Student: The starting nanobody is: QVQLVESGGGLVQAEGSLRLSCLVSGDVFTKLDKGWYRQAPGKQREFVARIFTTDRIIYADSVRGRFTISKDNSKKTLYLQMGSLQPEDTAVYYCRLFNEDDYWGQGTQVTVSS

Its target, a DUF302 domain-containing protein from Acidiferrobacter, is: MRRTAVMRRFLIGAAFALGTVGTCYAHNPLNAIQGPHIDLDKTIIKVPLAKGVSPKSALQAMKIEADTVNMKYVGDLQLSKQLKNMGIKSGVLTVYEFCSPPIAHLMVDADPAFAAYLPCRITMVAAGGRVWLEMLNLNMIIDGAHLKGKLRTQALRVRDDLDSILWAGAKGNW

The two are predicted to dock like this:
Amino acid sequence: MRRTAVMRRFLIGAAFALGTVGTCYAHNPLNAIQGPHIDLDKTIIKVPLAKGVSPKSALQAMKIEADTVNMKYVGDLQLSKQLKNMGIKSGVLTVYEFCSPPIAHLMVDADPAFAAYLPCRITMVAAGGRVWLEMLNLNMIIDGAHLKGKLRTQALRVRDDLDSILWAGAKGNW
Amino acid sequence: QVQLVESGGGLVQAEGSLRLSCLVSGDVFTKLDKGWYRQAPGKQREFVARIFTTDRIIYADSVRGRFTISKDNSKKTLYLQMGSLQPEDTAVYYCRLFNEDDYWGQGTQVTVSS
């Protein structure tokens, strides 16, 4: 843009301003507001109930193992019962809730964002002619949030305790 | 094939001590959680102690402070040092490797006389 050249030729100053301004703004990248692309299978741990293990005996094993590893069974969400009450056919779909309150307190004190992941859950779900136990892959959070020191140690402890509970339920073994 | 063989049980007087050993054959010893369970006559099997693969240790409340679990990876051996034994500790003691794979020993008898 040459104001002296535009003043002589009139076009230079005006053309420079319009040309450079119009090309400097970029598209508003709608992609910047999208969530990350994820592979759902990598976000969970999934284990089928072993042959001969009923949902009832799986739950009993999970409760006993939770007590063994000092994880509190704090409740459940019986979604299949809610669906039945609404007249919708459903296989088993129940969320079981486990907590270590001291560790949860430590995590939330470090970063309130961890409250959105509470409580830790193991879900029992009918799919493909089988019954499955599923939970979040806690390594996704532990590694993805770059947990370090005491926070990492406590998160790994919860992961190992939930893994014990998951396998106890799946095998009907405590 | 994996085998777990317990030893070191026997008869002991109250307030006595015993050390149990569990020898593990196969290449699974370091890969699995390791623990001790016991079963008294007419009772359900109960948890005693565990070492996680992370080396974290937990005990049942009834044995905390009296029993010590330990391991020797080079010997593929799990130990239970039992002190201040009481008649209520009388049981068959089993070693176990778990979670995804699950192996049990055949057990060793511990009898504590009053």
């Amino acid at each position: 843009m040459r104001r002296t050249a535009v003043m002589r030729r009139f076009l230079i100053g005006a053309a420079f301003a319009l040309g450079t301004v119009g090309t400097c703004y970029a598209h508003n990248p709608l992609n910047a507001i999208q969530g990350p692309h994820i592979d759902l299978d990598k976000t969970i741990i999934k284990v089928p109930l072993a042959k001969g293990v009923s949902p009832k005996s799986a739950l009993q094993a999970m409760k006993i193992e939770a007590d063994t590893v000092n994880m509190k069974y704090v409740g459940d969400l019986q979604l299949s019962k809610q669906l039945k009450n609404m007249g919708i056919k459903s296989g088993v779909l129940t969320v079981y809730e486990f907590c270590s309150p001291p560790i949860a307190h430590l995590m939330v004190d470090a970063d309130p964002a961890f409250a959105a992941y509470l409580p830790c859950r193991i879900t029992m779900v009918a799919a493909g002619g089988r019954v499955w136990l599923e939970m979040l892959n806690l390594n996704m959070i532990i590694d993805g949030a770059h947990l370090k020191g005491k926070l990492r140690t406590q998160a790994l402890r919860v992961r190992d305790d939930l893994d014990s509970i998951l396998w106890a339920g799946a095998k009907g073994n405590w | 094939q994996v085998q777990l063989v317990e030893s070191g049980g026997g008869l002991v007087q109250a307030e006595g001590s015993l050390r149990l050993s569990c020898l593990v054959s196969g290449d699974v010893f370091t890969k699995l959680d390791k623990g001790w369970y016991r079963q008294a006559p007419g009772k359900q099997r109960e948890f005693v102690a565990r070492i996680f693969t992370t080396d974290r240790i937990i005990y049942a409340d009834s044995v905390r402070g009296r029993f010590t679990i330990s391991k020797d990876n080079s010997k593929k051996t799990l130990y239970l040092q039992m002190g201040s034994l009481q008649p209520e500790d009388t049981a068959v003691y089993y070693c176990r490797l778990f979670n995804e794979d699950d192996y049990w020993g055949q057990g060793t008898q511990v009898t504590v006389s009053s």

How do they sit together?

Tutor: All structures and outcomes here come from computation, with nothing measured. Numbering runs sequentially along each chain, without an antibody scheme.

In the binder's framework, Tyr37 rests against target Trp174, and Phe47 against target Thr68. In CDR2, Arg50 forms a salt bridge with target Glu65 and a hydrogen bond with target Ser164, Arg56 pairs with target Asp161, and Ile58 covers target Thr68 and Val69. CDR3 meets the target's Ser164, Trp167, Lys171 and Asn173.

Student: The first round makes four swaps in the binder: p.Arg56His, p.Ile58Tyr, p.Asn99Gly and p.Asp101Val. What happens?

Tutor: Together they are predicted to stabilize the complex, giving the best design so far, on which the next round builds. Arg56 had its salt bridge but lay against the likewise positive target Arg157. His56 still touches that arginine, meets target Asp160 and hydrogen-bonds to target Asp161, probably with less repulsion. Unlike isoleucine, Tyr58 has a hydroxyl, and it hydrogen-bonds to target Asp161 and the target's Val69 backbone while lying against target Val69 and Asn70.

Gly99 gives up contacts with target Ser164 and Trp167 but keeps a backbone hydrogen bond to target Lys171. Asp101 only grazed that lysine, and Val101 has no lasting partner. Elsewhere, binder Phe52 gains contact with target Ser164, and binder Asp102 a salt bridge with target Lys171. No single swap can take the credit.

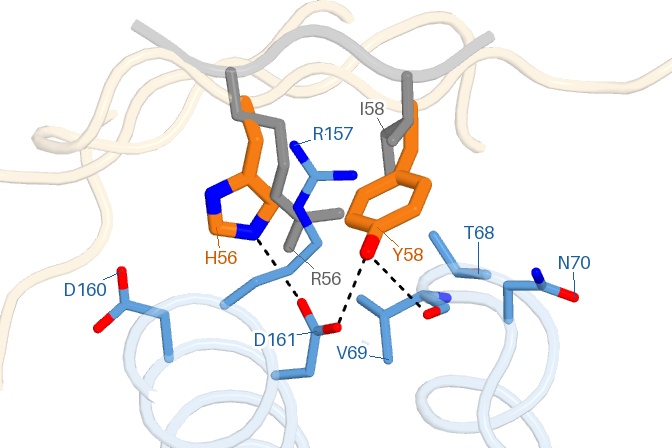
The swaps p.Ile58Tyr and p.Arg56His, old side chains gray and new ones orange, with target Val69, Asn70, Arg157 and Asp161 in blue. These views use one predicted model apiece and draw its polar contacts as dashes; the description keeps to bonds found in a majority of the models.

Student: What about p.Phe52Leu with p.Glu100Thr?

Tutor: The modelled interface deteriorates sharply, and both are dropped. Phe52 in CDR2 lay across target Val69, Asp160 and Ser164, while Glu100 in CDR3 touched target Trp167. Leucine may not fill the ring's space, but the variant cannot be placed reliably, so its contacts are unknown.

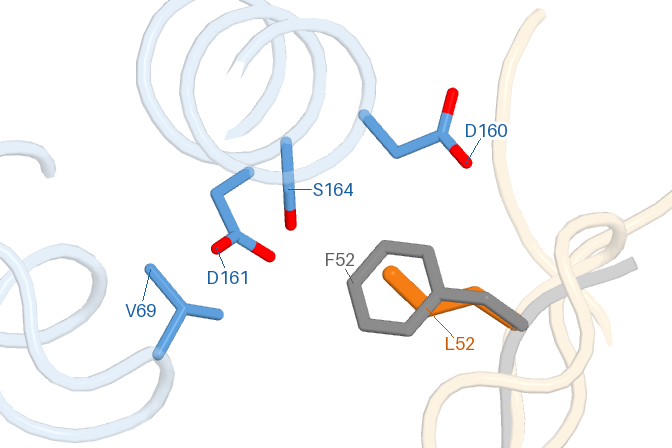
The swap p.Phe52Leu, overlaid on the earlier pose, near target Val69, Asp160 and Ser164.

Student: And p.His56Gln, p.Arg96Lys, p.Phe98Asp and p.Glu100Trp together?

Tutor: They are predicted to destabilize the complex greatly and are discarded. Beforehand, binder His56 hydrogen-bonded to target Asp161. In CDR3, Arg96 did so to target Asn173, Glu100 met target Trp167, and Phe98 had no regular partner. No trustworthy arrangement emerges to show which swap matters.

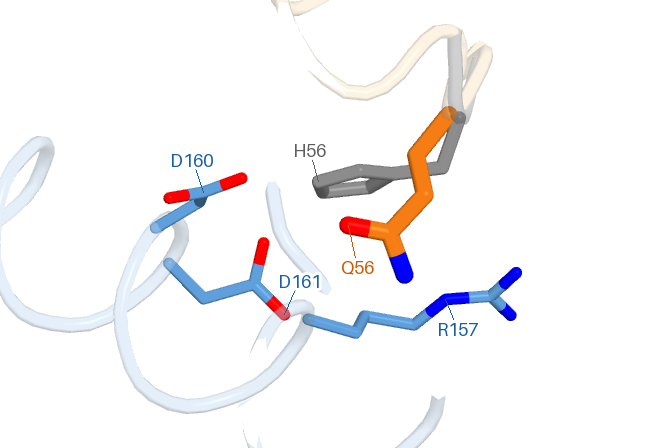
The swap p.His56Gln, overlaid on the earlier pose, near target Arg157, Asp160 and Asp161.

Student: How does p.His56Gln fare with p.Phe98Gln?

Tutor: Again the modelled interface deteriorates severely, leaving the binder's placement uncertain, and neither stays. Of the two residues, only His56 steadily touched the target. Flexible glutamine may be a poor substitute for a flat ring beside target Arg157 and Asp161.

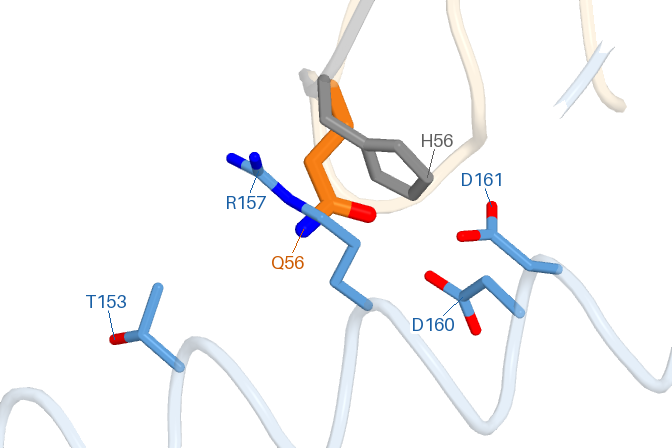
The swap p.His56Gln, overlaid on the earlier pose, near target Thr153, Arg157, Asp160 and Asp161.

Student: What does p.Glu100Arg do alone?

Tutor: It is predicted to stabilize the complex and joins the best design so far. Both side chains lean on target Trp167, so the contacts don't explain the gain. Plausibly, a positive guanidinium suits tryptophan's electron-rich ring better than a carboxylate does.

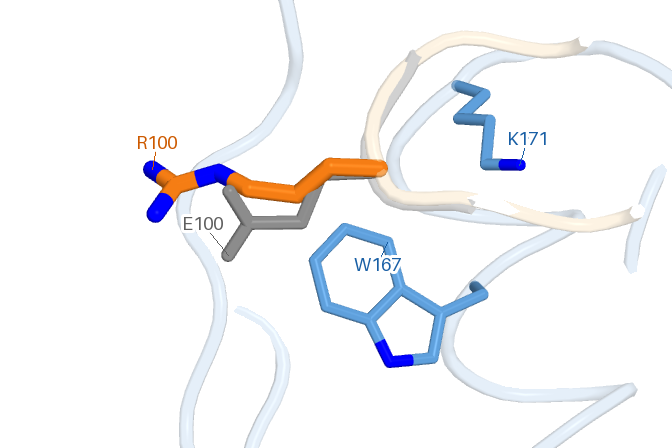
The swap p.Glu100Arg beside target Trp167 and Lys171.

Student: And p.Phe98Gln by itself?

Tutor: The modelled interface is essentially unchanged, so the swap is not adopted. Neither side chain holds a contact with the target. That points to p.His56Gln as the trouble in their earlier pairing, although binder position 100 has changed since.

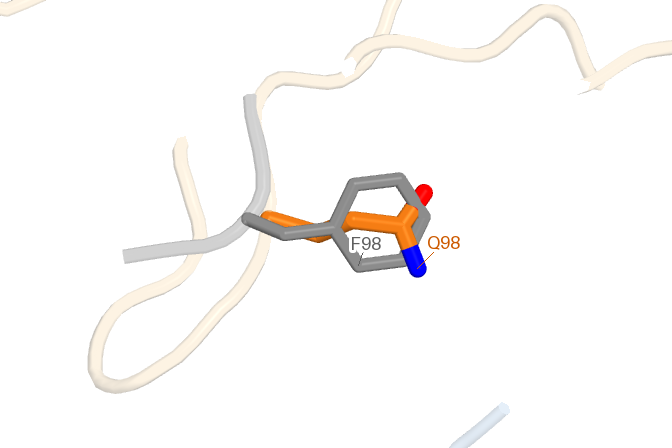
The swap p.Phe98Gln, with no target residue close enough to draw.

Student: The next round combines p.Arg50Lys, p.Tyr58Ala, p.Arg96Gln and p.Arg100Lys. What follows?

Tutor: A large destabilization is predicted, and all four are set aside. Alanine cannot reproduce tyrosine's hydrogen bonds to target Val69 and Asp161, and the three arginines had engaged target Glu65, Asn173 and Trp167, respectively. Without a dependable model of the new complex, blame cannot be divided.

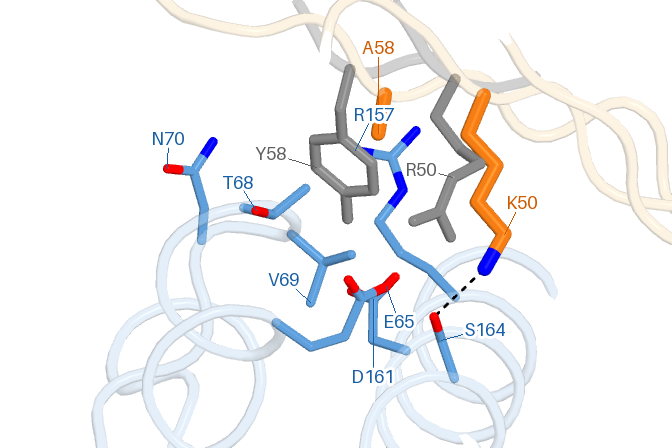
The swaps p.Tyr58Ala and p.Arg50Lys near target Glu65, Val69, Asp161 and Ser164.

Student: What of p.Asp55Gly with p.Phe98Gln?

Tutor: The modelled interface stays about level, and the pair is not kept. Neither position 55 in CDR2 nor 98 in CDR3 consistently reaches the target, before or after, which may explain the tolerance.

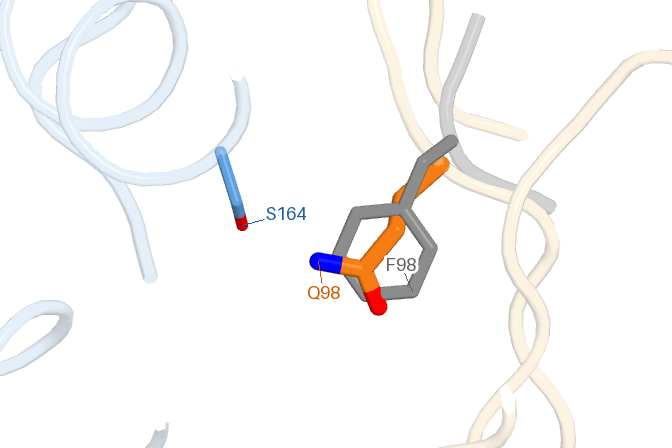
The swap p.Phe98Gln with target Ser164.

Student: How about p.Thr54Ser?

Tutor: It is predicted to destabilize the complex, so Thr54 stays in CDR2. Both residues hydrogen-bond to target Asp160, leaving no explanation in the contacts. Threonine's extra methyl might hold the hydroxyl or the loop in position.

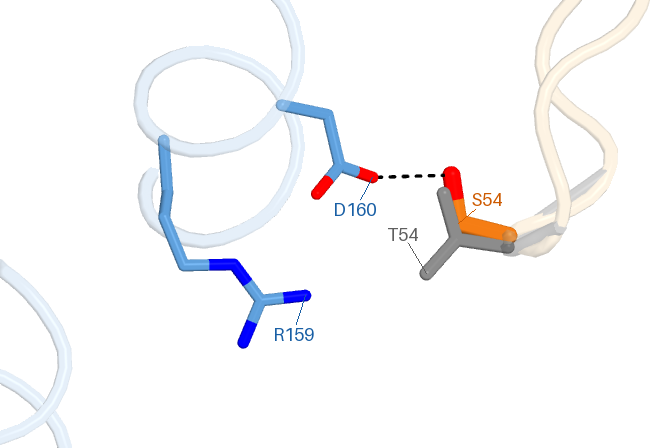
The swap p.Thr54Ser beside target Arg159 and Asp160.

Student: What comes of p.Phe52Leu, p.Thr54Gln, p.Tyr58Ser and p.Arg100Ile?

Tutor: The modelled interface deteriorates greatly, and none is retained. The set removes both aromatic rings from around target Val69 and replaces partners of target Asp160 and Trp167. Lost packing is a reasonable guess, though no clear binding geometry remains to inspect.

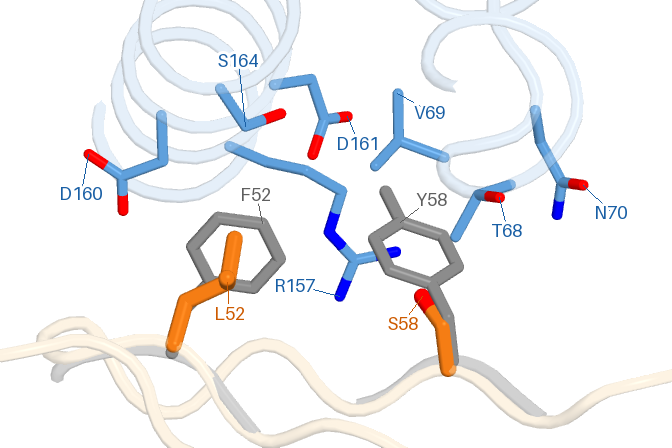
The swaps p.Tyr58Ser and p.Phe52Leu, overlaid on the earlier pose, near target Val69, Asp160 and Asp161.

Student: And p.Phe52Leu, p.Tyr58Val, p.Arg96Tyr and p.Asp102Glu?

Tutor: These are predicted to destabilize the complex heavily, so the best design so far stands. The same rings go, along with binder Arg96 and Asp102, which both hydrogen-bonded to target Asn173. Glutamate keeps the charge that paired with target Lys171 but reaches farther. Whether that pairing survives is unknown, since the binder finds no convincing position.

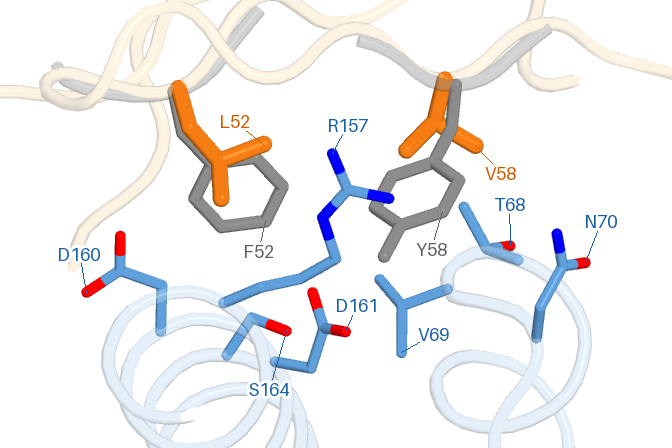
The swaps p.Tyr58Val and p.Phe52Leu, overlaid on the earlier pose, near target Val69, Asn70 and Ser164.

Student: What does p.Thr54His do?

Tutor: With this swap alone, the modelled interface deteriorates drastically, and it is rejected. Threonine offered target Asp160 a compact hydroxyl group. A bulkier ring may not fit there, but the variant's pose is too uncertain to show a clash.

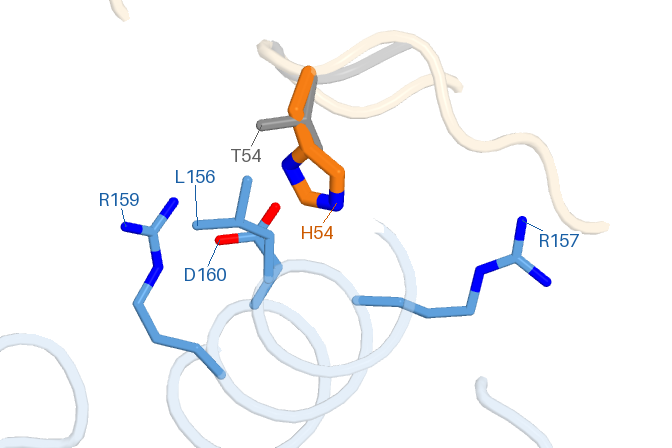
The swap p.Thr54His, overlaid on the earlier pose, near target Leu156, Arg159 and Asp160.

Student: How do p.Asp33Asn and p.Phe98Gln fare together?

Tutor: The modelled interface improves, and both enter the best design so far. The contacts don't say why: neither position steadily touches the target before or after, and binder His56 even loses its contact with target Asp160. Since p.Phe98Gln was neutral alone, removing the charge at position 33 in CDR1 is the likelier cause, though that swap is not tested separately.

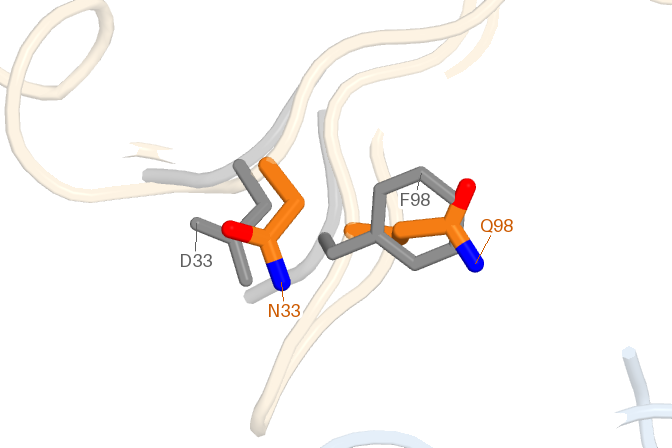
The swaps p.Phe98Gln and p.Asp33Asn, with no target residue close enough to draw.

Student: What about p.Tyr58Met?

Tutor: It is predicted to destabilize the complex strongly, so tyrosine remains. Methionine still touches target Val69 and Asn70 but loses the hydrogen bonds to the target's Val69 backbone and Asp161. Binder Phe52 also loses contact with target Val69 and Ser164. This suggests that tyrosine both supplies a polar anchor and supports nearby packing.

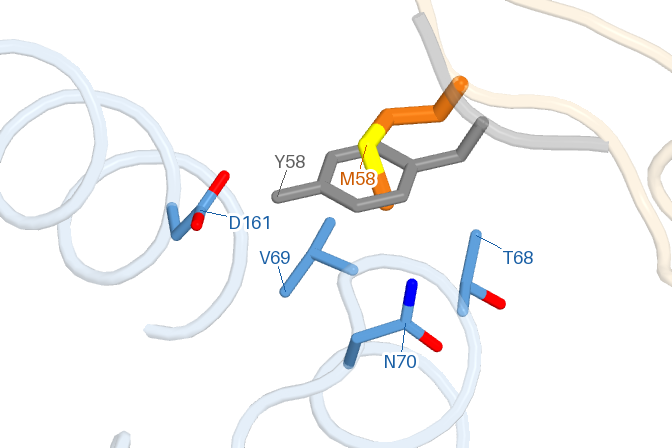
The swap p.Tyr58Met near target Thr68, Val69, Asn70 and Asp161.

Student: And p.Asp102Gly?

Tutor: The modelled interface deteriorates, and aspartate is kept. It made a salt bridge with target Lys171 and a hydrogen bond with target Asn173, whereas glycine merely brushes the lysine. Binder Arg96 no longer sits near that lysine's like charge, but any relief seems too small to compensate.

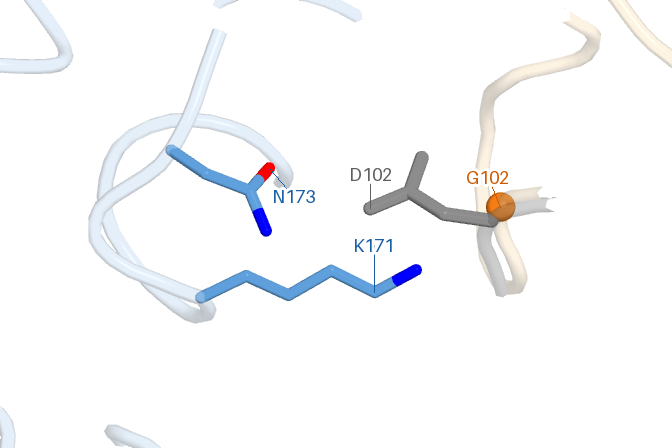
The swap p.Asp102Gly beside target Lys171 and Asn173.

Student: What happens with p.His56Arg and p.Tyr58Ile, which restore two starting residues?

Tutor: The pair is predicted to destabilize the complex and is not carried forward. Arg56 regains its salt bridge with target Asp161, along with its closeness to positive target Arg157. Ile58 returns to target Thr68 and Val69 without tyrosine's hydrogen bonds, and binder Phe52 again loses target Val69 and Ser164. This supports histidine and tyrosine as a pair, without separating their shares.

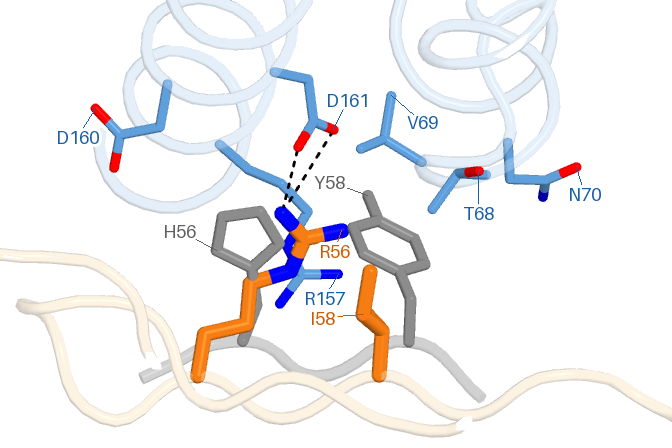
The swaps p.Tyr58Ile and p.His56Arg near target Thr68, Val69, Arg157 and Asp161.

Student: Where does that leave the design?

Tutor: The overall best carries p.Asp33Asn, p.Arg56His, p.Ile58Tyr, p.Phe98Gln, p.Asn99Gly, p.Glu100Arg and p.Asp101Val. Its interface is modelled with confidence and improves greatly on the start. Its sequence is: QVQLVESGGGLVQAEGSLRLSCLVSGDVFTKLNKGWYRQAPGKQREFVARIFTTDHIYYADSVRGRFTISKDNSKKTLYLQMGSLQPEDTAVYYCRLQGRVDYWGQGTQVTVSS

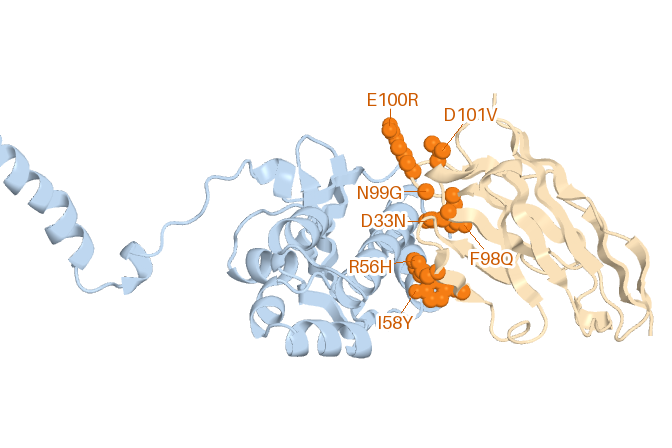
The whole final complex, target pale blue and binder pale orange, with side chains that differ from the start as orange spheres.

Student: What does this target want from a binder?

Tutor: The predictions favor a CDR2 that combines rings with hydrogen bonds. The clearest cases are Tyr58, linking target Val69 and Asp161, and Thr54, which suits target Asp160 better than serine or histidine does. Phe52 over target Val69 and Ser164, and His56 beside target Arg157, also appear preferred, though only combined swaps test them.

In CDR3, they favor arginine over glutamate at 100, against target Trp167, and aspartate at 102, facing target Lys171 and Asn173. The binder's remaining contacts are not tested individually: Arg50 pairs with target Glu65, Arg96 bonds to target Asn173 and Trp174, the Gly99 backbone meets target Lys171, and aromatic Tyr37 and Phe47 cover target Trp174 and Thr68.

The predictions argue against replacing the CDR2 rings with aliphatic or flexible side chains, adding bulk at binder position 54, or removing the acid at binder position 102. Binder positions 55 and 98, which make no lasting target contact, appear to leave more room for change.